# Shaping a minibinder against a Mycobacteriales toxin

The target is a toxin from Mycobacteriales, or possibly one domain of it.

Target sequence: MGHIEATRDLSAAPEELWAIISDPQTWDKWFTVHDRWLDQPPATLTPGARLTAKIVMLNMANKIEWTVKAVDAPTALALGGTGMAGVKADFTFTIQPSGAGSTFTVSGDFEGALVKGALAKAVEKDGLRQLDKTLSQLDELASAAV

Starting minibinder: SNLTPAERAALIAKLKRDIANQKELIQGDETKMQMVRDSPDPDSPDNQALLRAFHASKVRTEAELAETKARLAALQ

In silico complex, binder last:
Amino acid sequence: MGHIEATRDLSAAPEELWAIISDPQTWDKWFTVHDRWLDQPPATLTPGARLTAKIVMLNMANKIEWTVKAVDAPTALALGGTGMAGVKADFTFTIQPSGAGSTFTVSGDFEGALVKGALAKAVEKDGLRQLDKTLSQLDELASAAV
Amino acid sequence: SNLTPAERAALIAKLKRDIANQKELIQGDETKMQMVRDSPDPDSPDNQALLRAFHASKVRTEAELAETKARLAALQ
């Protein structure tokens, strides 16, 4: 696996989705890969900000260090991540207007030993499952908040 | 130290959370190493690179855990 992606039409408006995804304090409620922050995250995400999180992949704890690569409110958030085994993971969240709601896309690009060795297929399968669940939880969270 | 009682309690709680997180990260590395060792071709270059990386990660986290435990002990 080197790339995973999921897209879904959500009822919330782009600004409503943006308010959620751009606030690190919400991530444990919608981003299912995210477990918790290991250091206090900044209140506002700006390019160059660094954040350290405990994430769950294959039901196992892992540490990732995010760098915010781009913030284009209310349309796009891009993150670069470095994990164990030299894994680099780039995640992009994209929000496009669609009627009264939005089309939301989350994609991940991965490089390193984890995408080549014995765990590669399991990580890809888990990643796709996690993106699907993430979109469902984001939809629920955004619908409840409105 | 110049911590108020509330600040000291908050630091103790944080250090205890750090310990729990570090133990989980160590277990995750151990589990990943075991999965690679149990795979069909554990001696492949890719799998050996994974084992080395997970081991290095575990060793780093074990050092952090020892330090966190020492800091907690000094506060109690």

Every structure and binding effect here is a model's informed guess, not a measurement.

## Both helices and the target's M60–M84 surface

The binder's K32 touches the target's M60, M84 and L119 and hydrogen-bonds to N62. On helix 2, its D46, L50 and F54 meet the target's K116, A113/L114/G117 and M84/A85/L119, respectively. Does K32→R/D46→G/L50→M/F54→W bind more tightly than the starting design?

No, predicted binding is weaker. R32 adds a hydrogen bond to the target's A61 backbone but leaves M84, G46 loses contact, M50 leaves L114, and W54 trades L119 for V87 and A113. Lost packing may outweigh the gains.

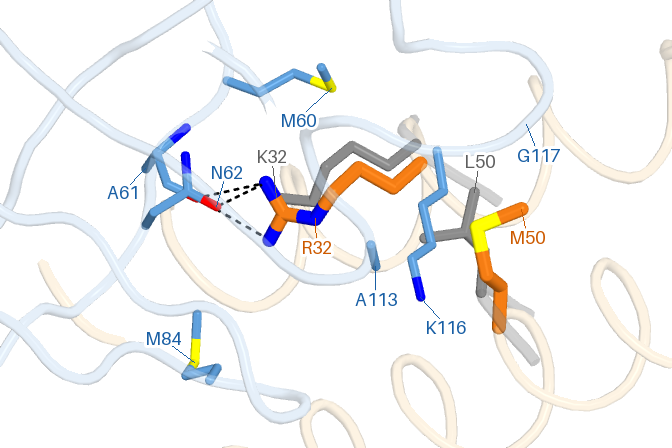
K32→R and L50→M near the target's M60, N62, M84 and A113, with old side chains gray, new ones orange and target residues blue. Dashes in these pictures mark polar contacts in a single prediction; the text counts only contacts that most of the models share.

G28, on the binder's helix 1, only grazes the target's M60 and A61. If only improvements are worth keeping, does G28→F qualify?

It doesn't; predicted binding drops sharply, and no reliable pose emerges. The helix probably lies too close to the target for a ring.

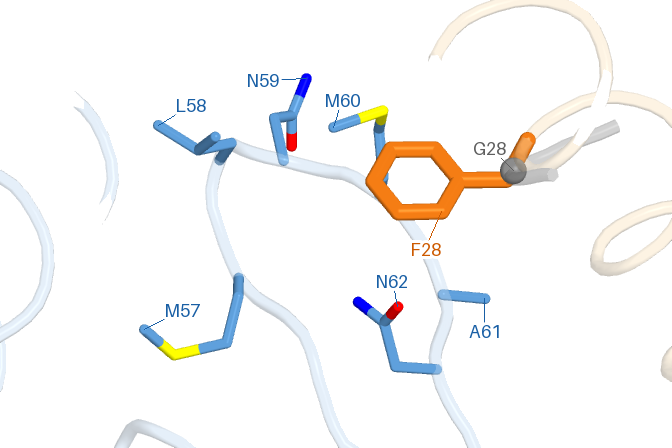
G28→F, laid onto the earlier design's pose, beside the target's M60 and A61.

S57, on the binder's helix 2, just brushes the target's M84. Does S57→E favour or disfavour binding?

It favours predicted binding, and this design becomes the incumbent, the best so far. E57 hydrogen-bonds to the target's A85 backbone, which serine was presumably too short to reach.

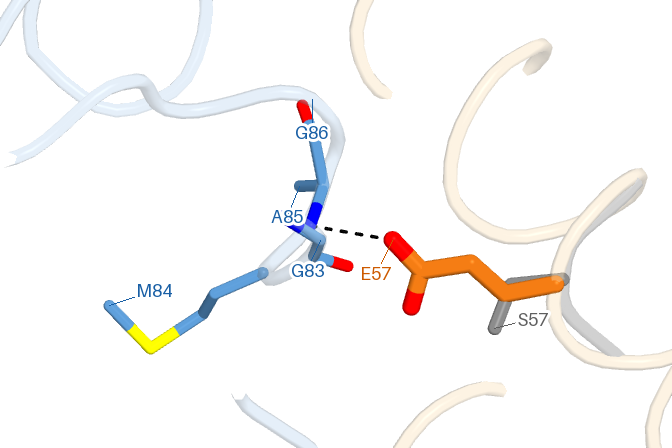
S57→E beside the target's M84 and A85.

## Helix 1 and the target's strands

The binder's L25 rests on the target's A61, N62 and K63. Does L25→K improve recognition of the target?

No, predicted recognition is far worse, with no dependable pose. Burying a positive charge near the target's K54 and K63 is probably costly.

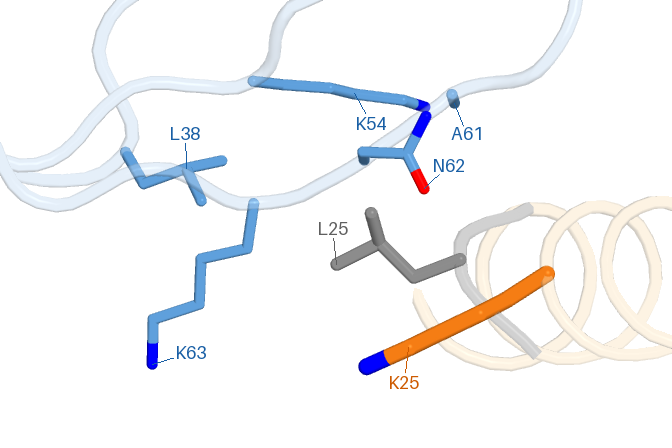
L25→K among the target's K54, A61, N62 and K63.

With the binder's L25 still on that A61–K63 stretch of the target, would you expect L25→F to help?

Yes, it is predicted to help, giving a new incumbent. F25 keeps leucine's contacts and extends to the target's L38 and K54, while the binder's K14 gains a salt bridge to the target's D39. A broad ring likely covers this patch better, including the nonpolar stems of its lysines.

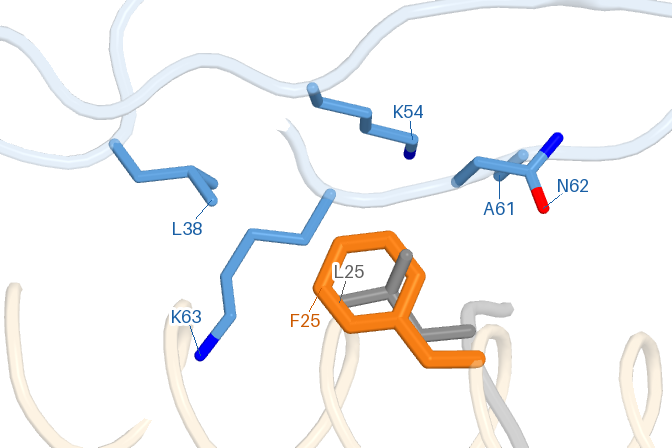
L25→F among the target's L38, K54 and A61–K63.

The binder's R17 has no lasting contact with the target. Does R17→E bind more tightly than the incumbent?

No, predicted binding is essentially unchanged. E17 forms a salt bridge with the target's R36, but at the edge of the interface water may compete away the benefit.

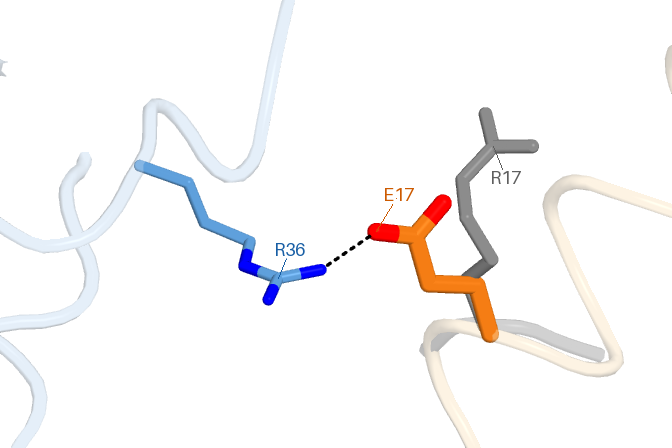
R17→E beside the target's R36.

The binder's E24 makes a salt bridge with the target's K54 and touches A61. Does E24→L qualify as an improvement?

It doesn't; predicted binding is flat. L24 keeps the A61 contact and loses the bridge, which therefore seems dispensable here.

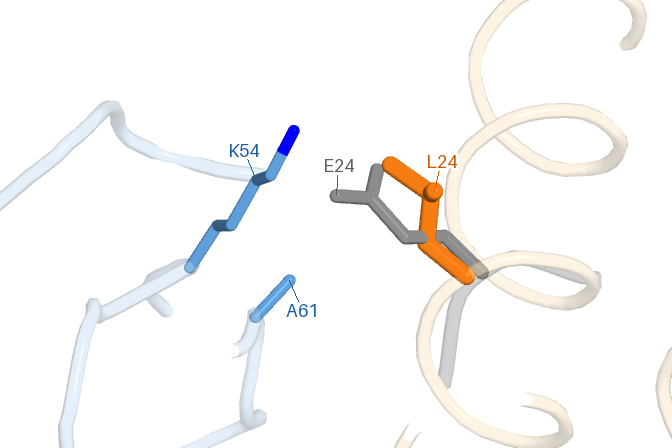
E24→L near the target's K54 and A61.

The binder's F25 covers the target's L38, K54 and A61–K63. Does F25→D favour or disfavour binding?

It strongly disfavours predicted binding, and the model cannot place the binder with confidence. Since lysine also fared badly here, the site appears to want nonpolar bulk over either charge.

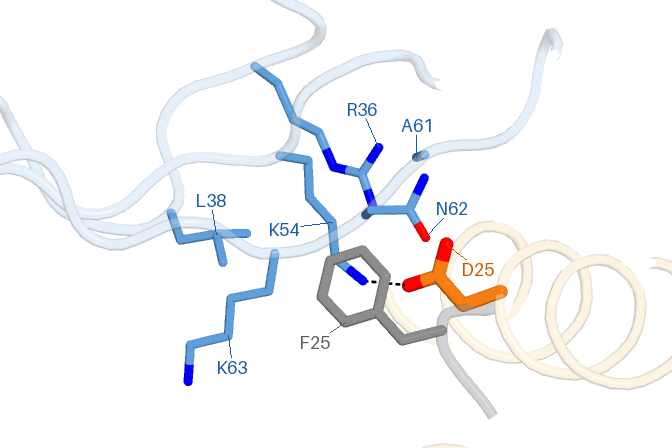
F25→D among the target's L38, K54 and A61–K63.

## The target's loop around A118

The binder's R17 makes no steady contact, V36 sits on the target's L119, D46 on K116, and L50 on A113, L114 and G117. Does R17→W/V36→T/D46→Q/L50→V improve recognition?

No, predicted recognition worsens greatly. W17 finds the target's L38, but T36 and Q46 merely skim the surface and V50 keeps only A113. A looser hold on the loop and L119 is a plausible cause.

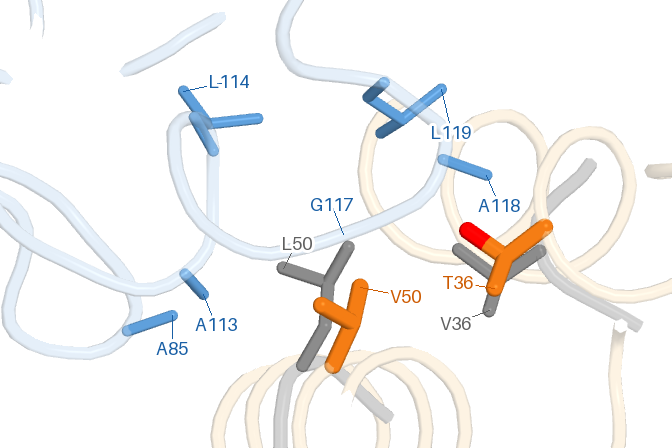
L50→V and V36→T near the target's A113, L114, G117 and L119.

S39, in a binder loop, scarcely reaches the target's A118. Would you expect S39→T to help?

No, modelled engagement seems unaffected. T39 settles against the target's A118, but an extra methyl group probably buries too little to matter.

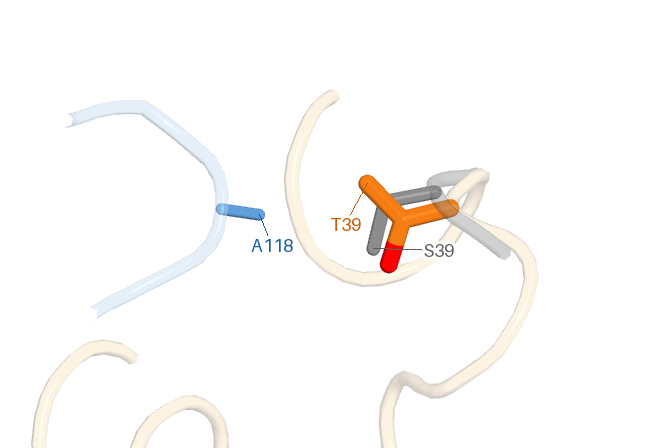
S39→T beside the target's A118.

## The middle of the helical face

The binder's A20 is free of the target, F25 covers the patch by the target's L38, G28 grazes M60, and E57 bonds to the A85 backbone. Does A20→E/F25→L/G28→A/E57→G bind more tightly than the incumbent?

No, predicted binding is much weaker. E20 touches nothing and A28 meets the target's A61, while L25 gives up L38 and K54 and G57 loses the hydrogen bond. Those losses undo both earlier gains and likely explain much of the drop.

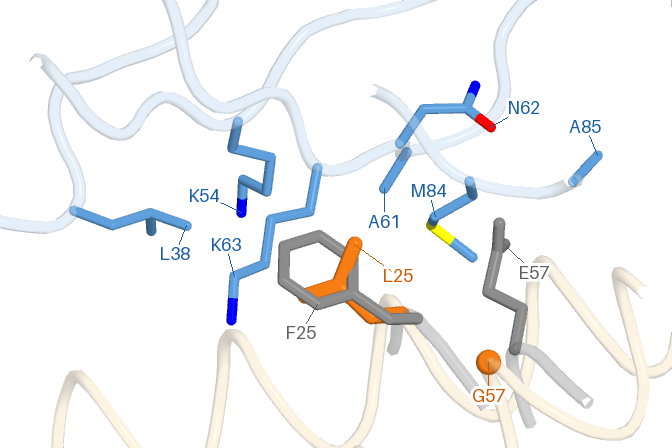
F25→L and E57→G near the target's L38, K54 and A85.

The binder's N21 touches the target's L38 and hydrogen-bonds to K54, and G28 grazes M60. Its K32 lies on the target's M60, M84 and L119 and bonds to N62, while A56 has no partner. Does N21→D/G28→S/K32→F/A56→E qualify as an improvement?

It qualifies; predicted binding goes up, and all four edits pass into the incumbent. D21 forms salt bridges with the target's R36 and K54, and S28 hydrogen-bonds to the A61 backbone. F32 gives up the N62 bond but nestles among the target's L58, M60, M84 and L119, a greasy patch suited to a ring. E56 makes no steady contact. Since the edits arrive together, none can take the credit alone.

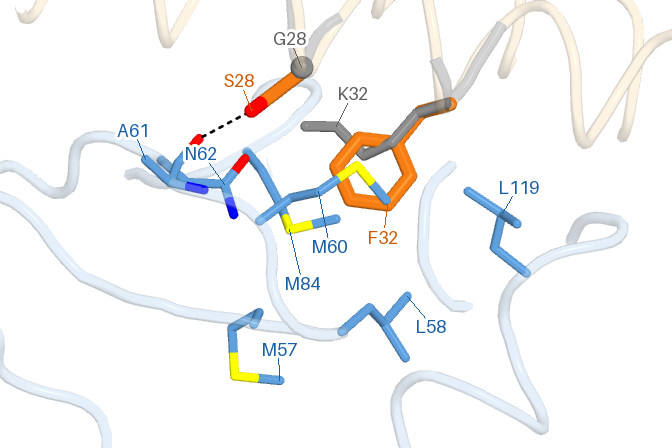
K32→F and G28→S near the target's L58, M60, A61, M84 and L119.

The binder's D21 pairs with the target's R36 and K54, F25 spans L38, K54 and A61–K63, and N47 and E57 bond to the backbones of A118 and A85. Does D21→E/F25→I/N47→Q/E57→A favour or disfavour binding?

It heavily disfavours predicted binding. E21 and A57 lose contact, I25 hardly reaches the target's A61, and Q47 only brushes K116. Even conservative edits, when combined, can apparently upset contacts that depend on length and shape.

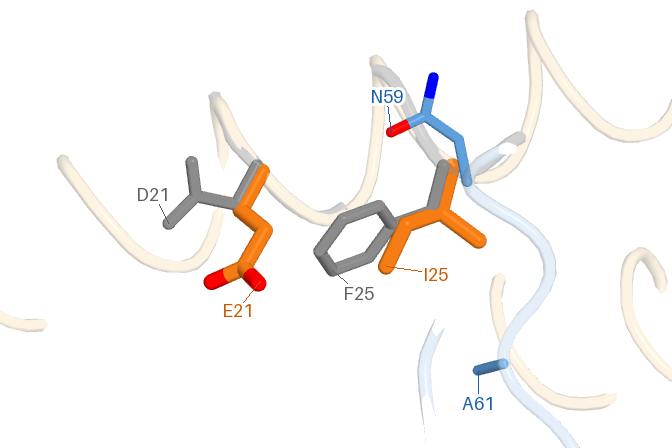
F25→I and D21→E near the target's N59 and A61, with the old binder laid onto the new pose.

## The rim at K116 and the aromatic contacts

The binder's D46 leans on the target's K116. Does D46→E improve recognition?

No, predicted recognition is about the same. E46 touches the same lysine without forming a salt bridge, so the added length seems to offer nothing.

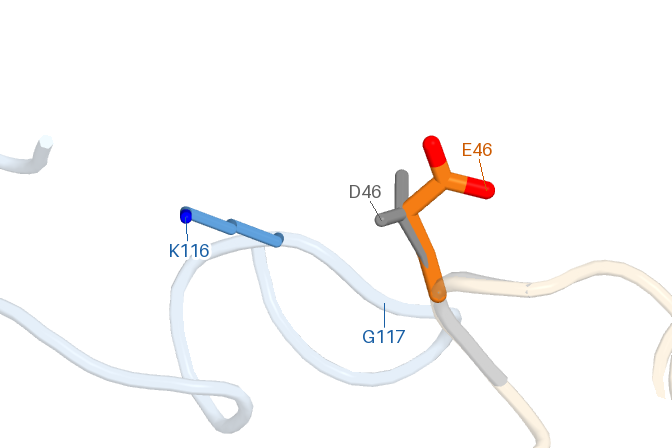
D46→E beside the target's K116 and G117.

The binder's E24 pairs with the target's K54, F25 covers L38, K54 and A61–K63, F32 sits among L58, M60, M84 and L119, and E57 bonds to A85. Would you expect E24→H/F25→L/F32→W/E57→D to help?

No, it is predicted to hinder engagement severely. H24 keeps a hydrogen bond to the target's K54, but L25 leaves L38 and K54, W32 trades M84 for V123, and the shorter D57 misses the A85 backbone. The losses at 25 and 57 may suffice, so tryptophan's own effect is unclear.

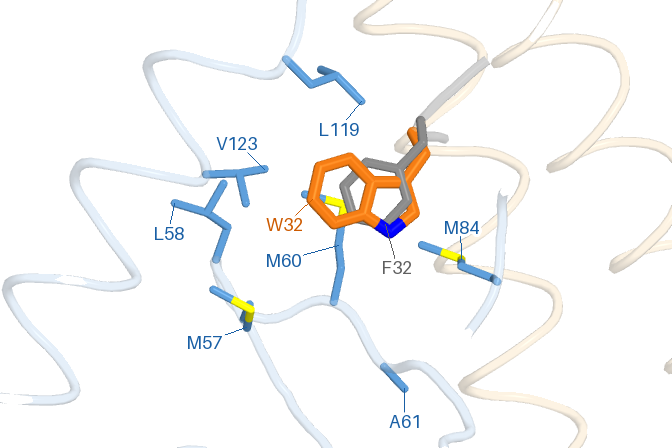
F32→W among the target's L58, M60, M84, L119 and V123.

The binder's F25 again covers the patch by the target's L38, while F54 rests on A85 and L119, and N47 and E57 bond to the backbones of A118 and A85. Does F25→E/N47→G/F54→L/E57→Q bind more tightly than the incumbent?

No, predicted binding is far weaker. E25 retains only the target's K63, G47 loses contact, and L54 shifts to M84. Q57 preserves the backbone bond, so suspicion falls on the other edits, especially another charge at 25.

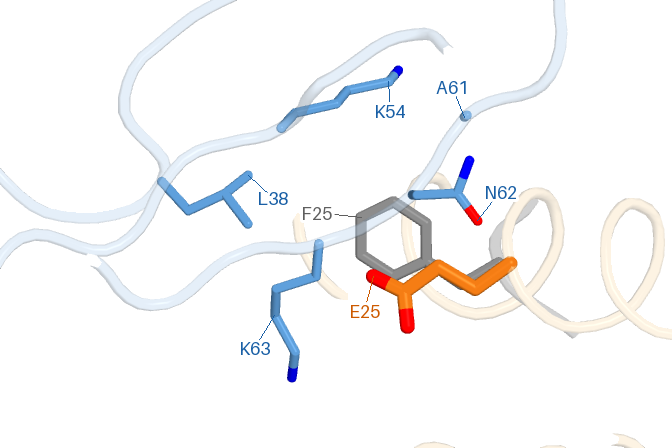
F25→E among the target's L38, K54 and A61–K63.

The binder's D46 still rests on the target's K116. Does D46→W qualify as an improvement?

It doesn't; predicted binding holds level. W46 reaches the target's A113 as well as K116, but this position is probably too exposed for extra bulk to pay.

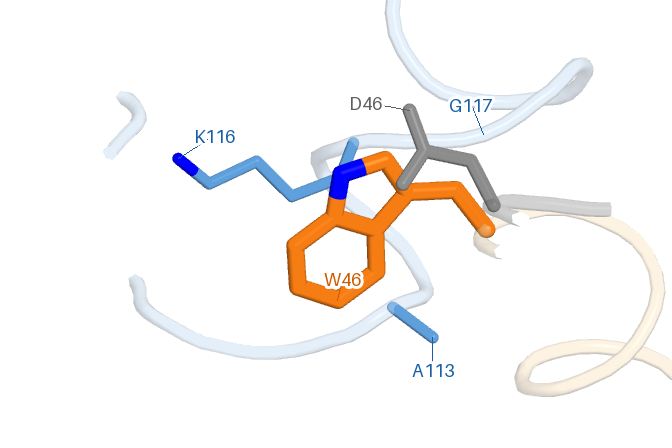
D46→W near the target's A113, K116 and G117.

The binder's D21 pairs with the target's R36 and K54, T31 touches M60, F32 sits among L58, M60, M84 and L119, and D46 meets K116. Does D21→N/T31→N/F32→V/D46→E favour or disfavour binding?

It disfavours predicted binding by a wide margin. N21 has only a hydrogen bond to the target's R36, N31 loses contact, and V32 keeps only M60. E46 was neutral alone, so the lost salt bridges and helix 1 packing are likelier causes.

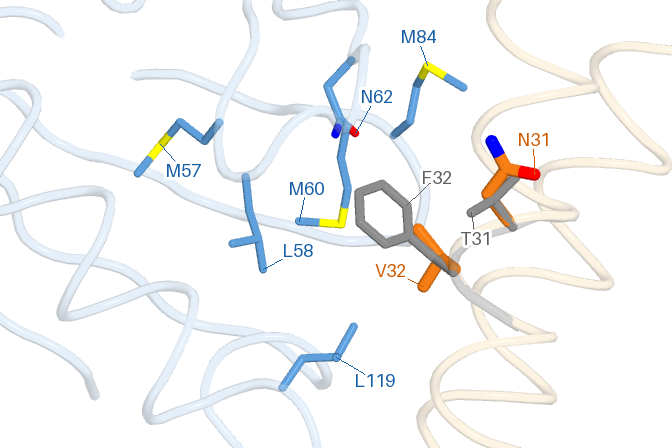
F32→V and T31→N near the target's L58, M60, M84 and L119.

## What this target wants

The best design carries N21→D/L25→F/G28→S/K32→F/A56→E/S57→E. It has a confidently modelled interface and is predicted to bind far better than the start.

Final minibinder: SNLTPAERAALIAKLKRDIADQKEFIQSDETFMQMVRDSPDPDSPDNQALLRAFHEEKVRTEAELAETKARLAALQ

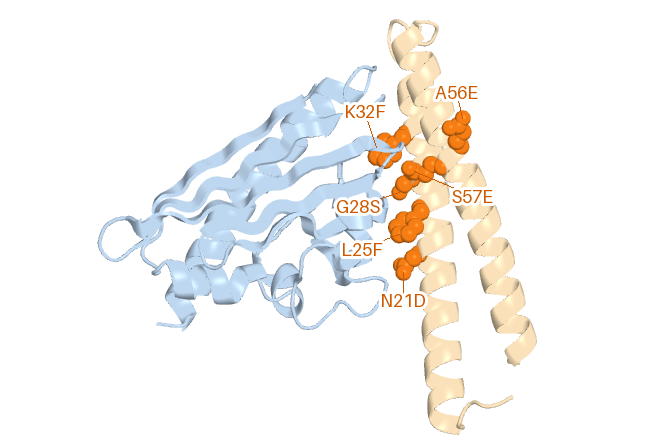
The final complex, with the target pale blue, the binder pale orange and side chains that differ from the start as orange spheres.

The predictions favour phenylalanine at binder position 25, over the target's L38, K54 and A61–K63, and glutamate at 57, long enough to reach the A85 backbone. Each helps as a single edit. Supported only as a group are aspartate at 21 facing the target's R36 and K54, a small serine at 28 against the A61 backbone, and phenylalanine at 32 among L58, M60, M84 and L119.

They also favour keeping the binder's V36, N47, L50 and F54 against the target's A85 and A113–L119 region, though these are only changed alongside other edits. The single edits tried at binder positions 17, 24, 39 and 46 make little predicted difference. What the predictions argue against is charge at 25, bulk at 28, and combinations that shrink the nonpolar contacts or give up the backbone hydrogen bonds.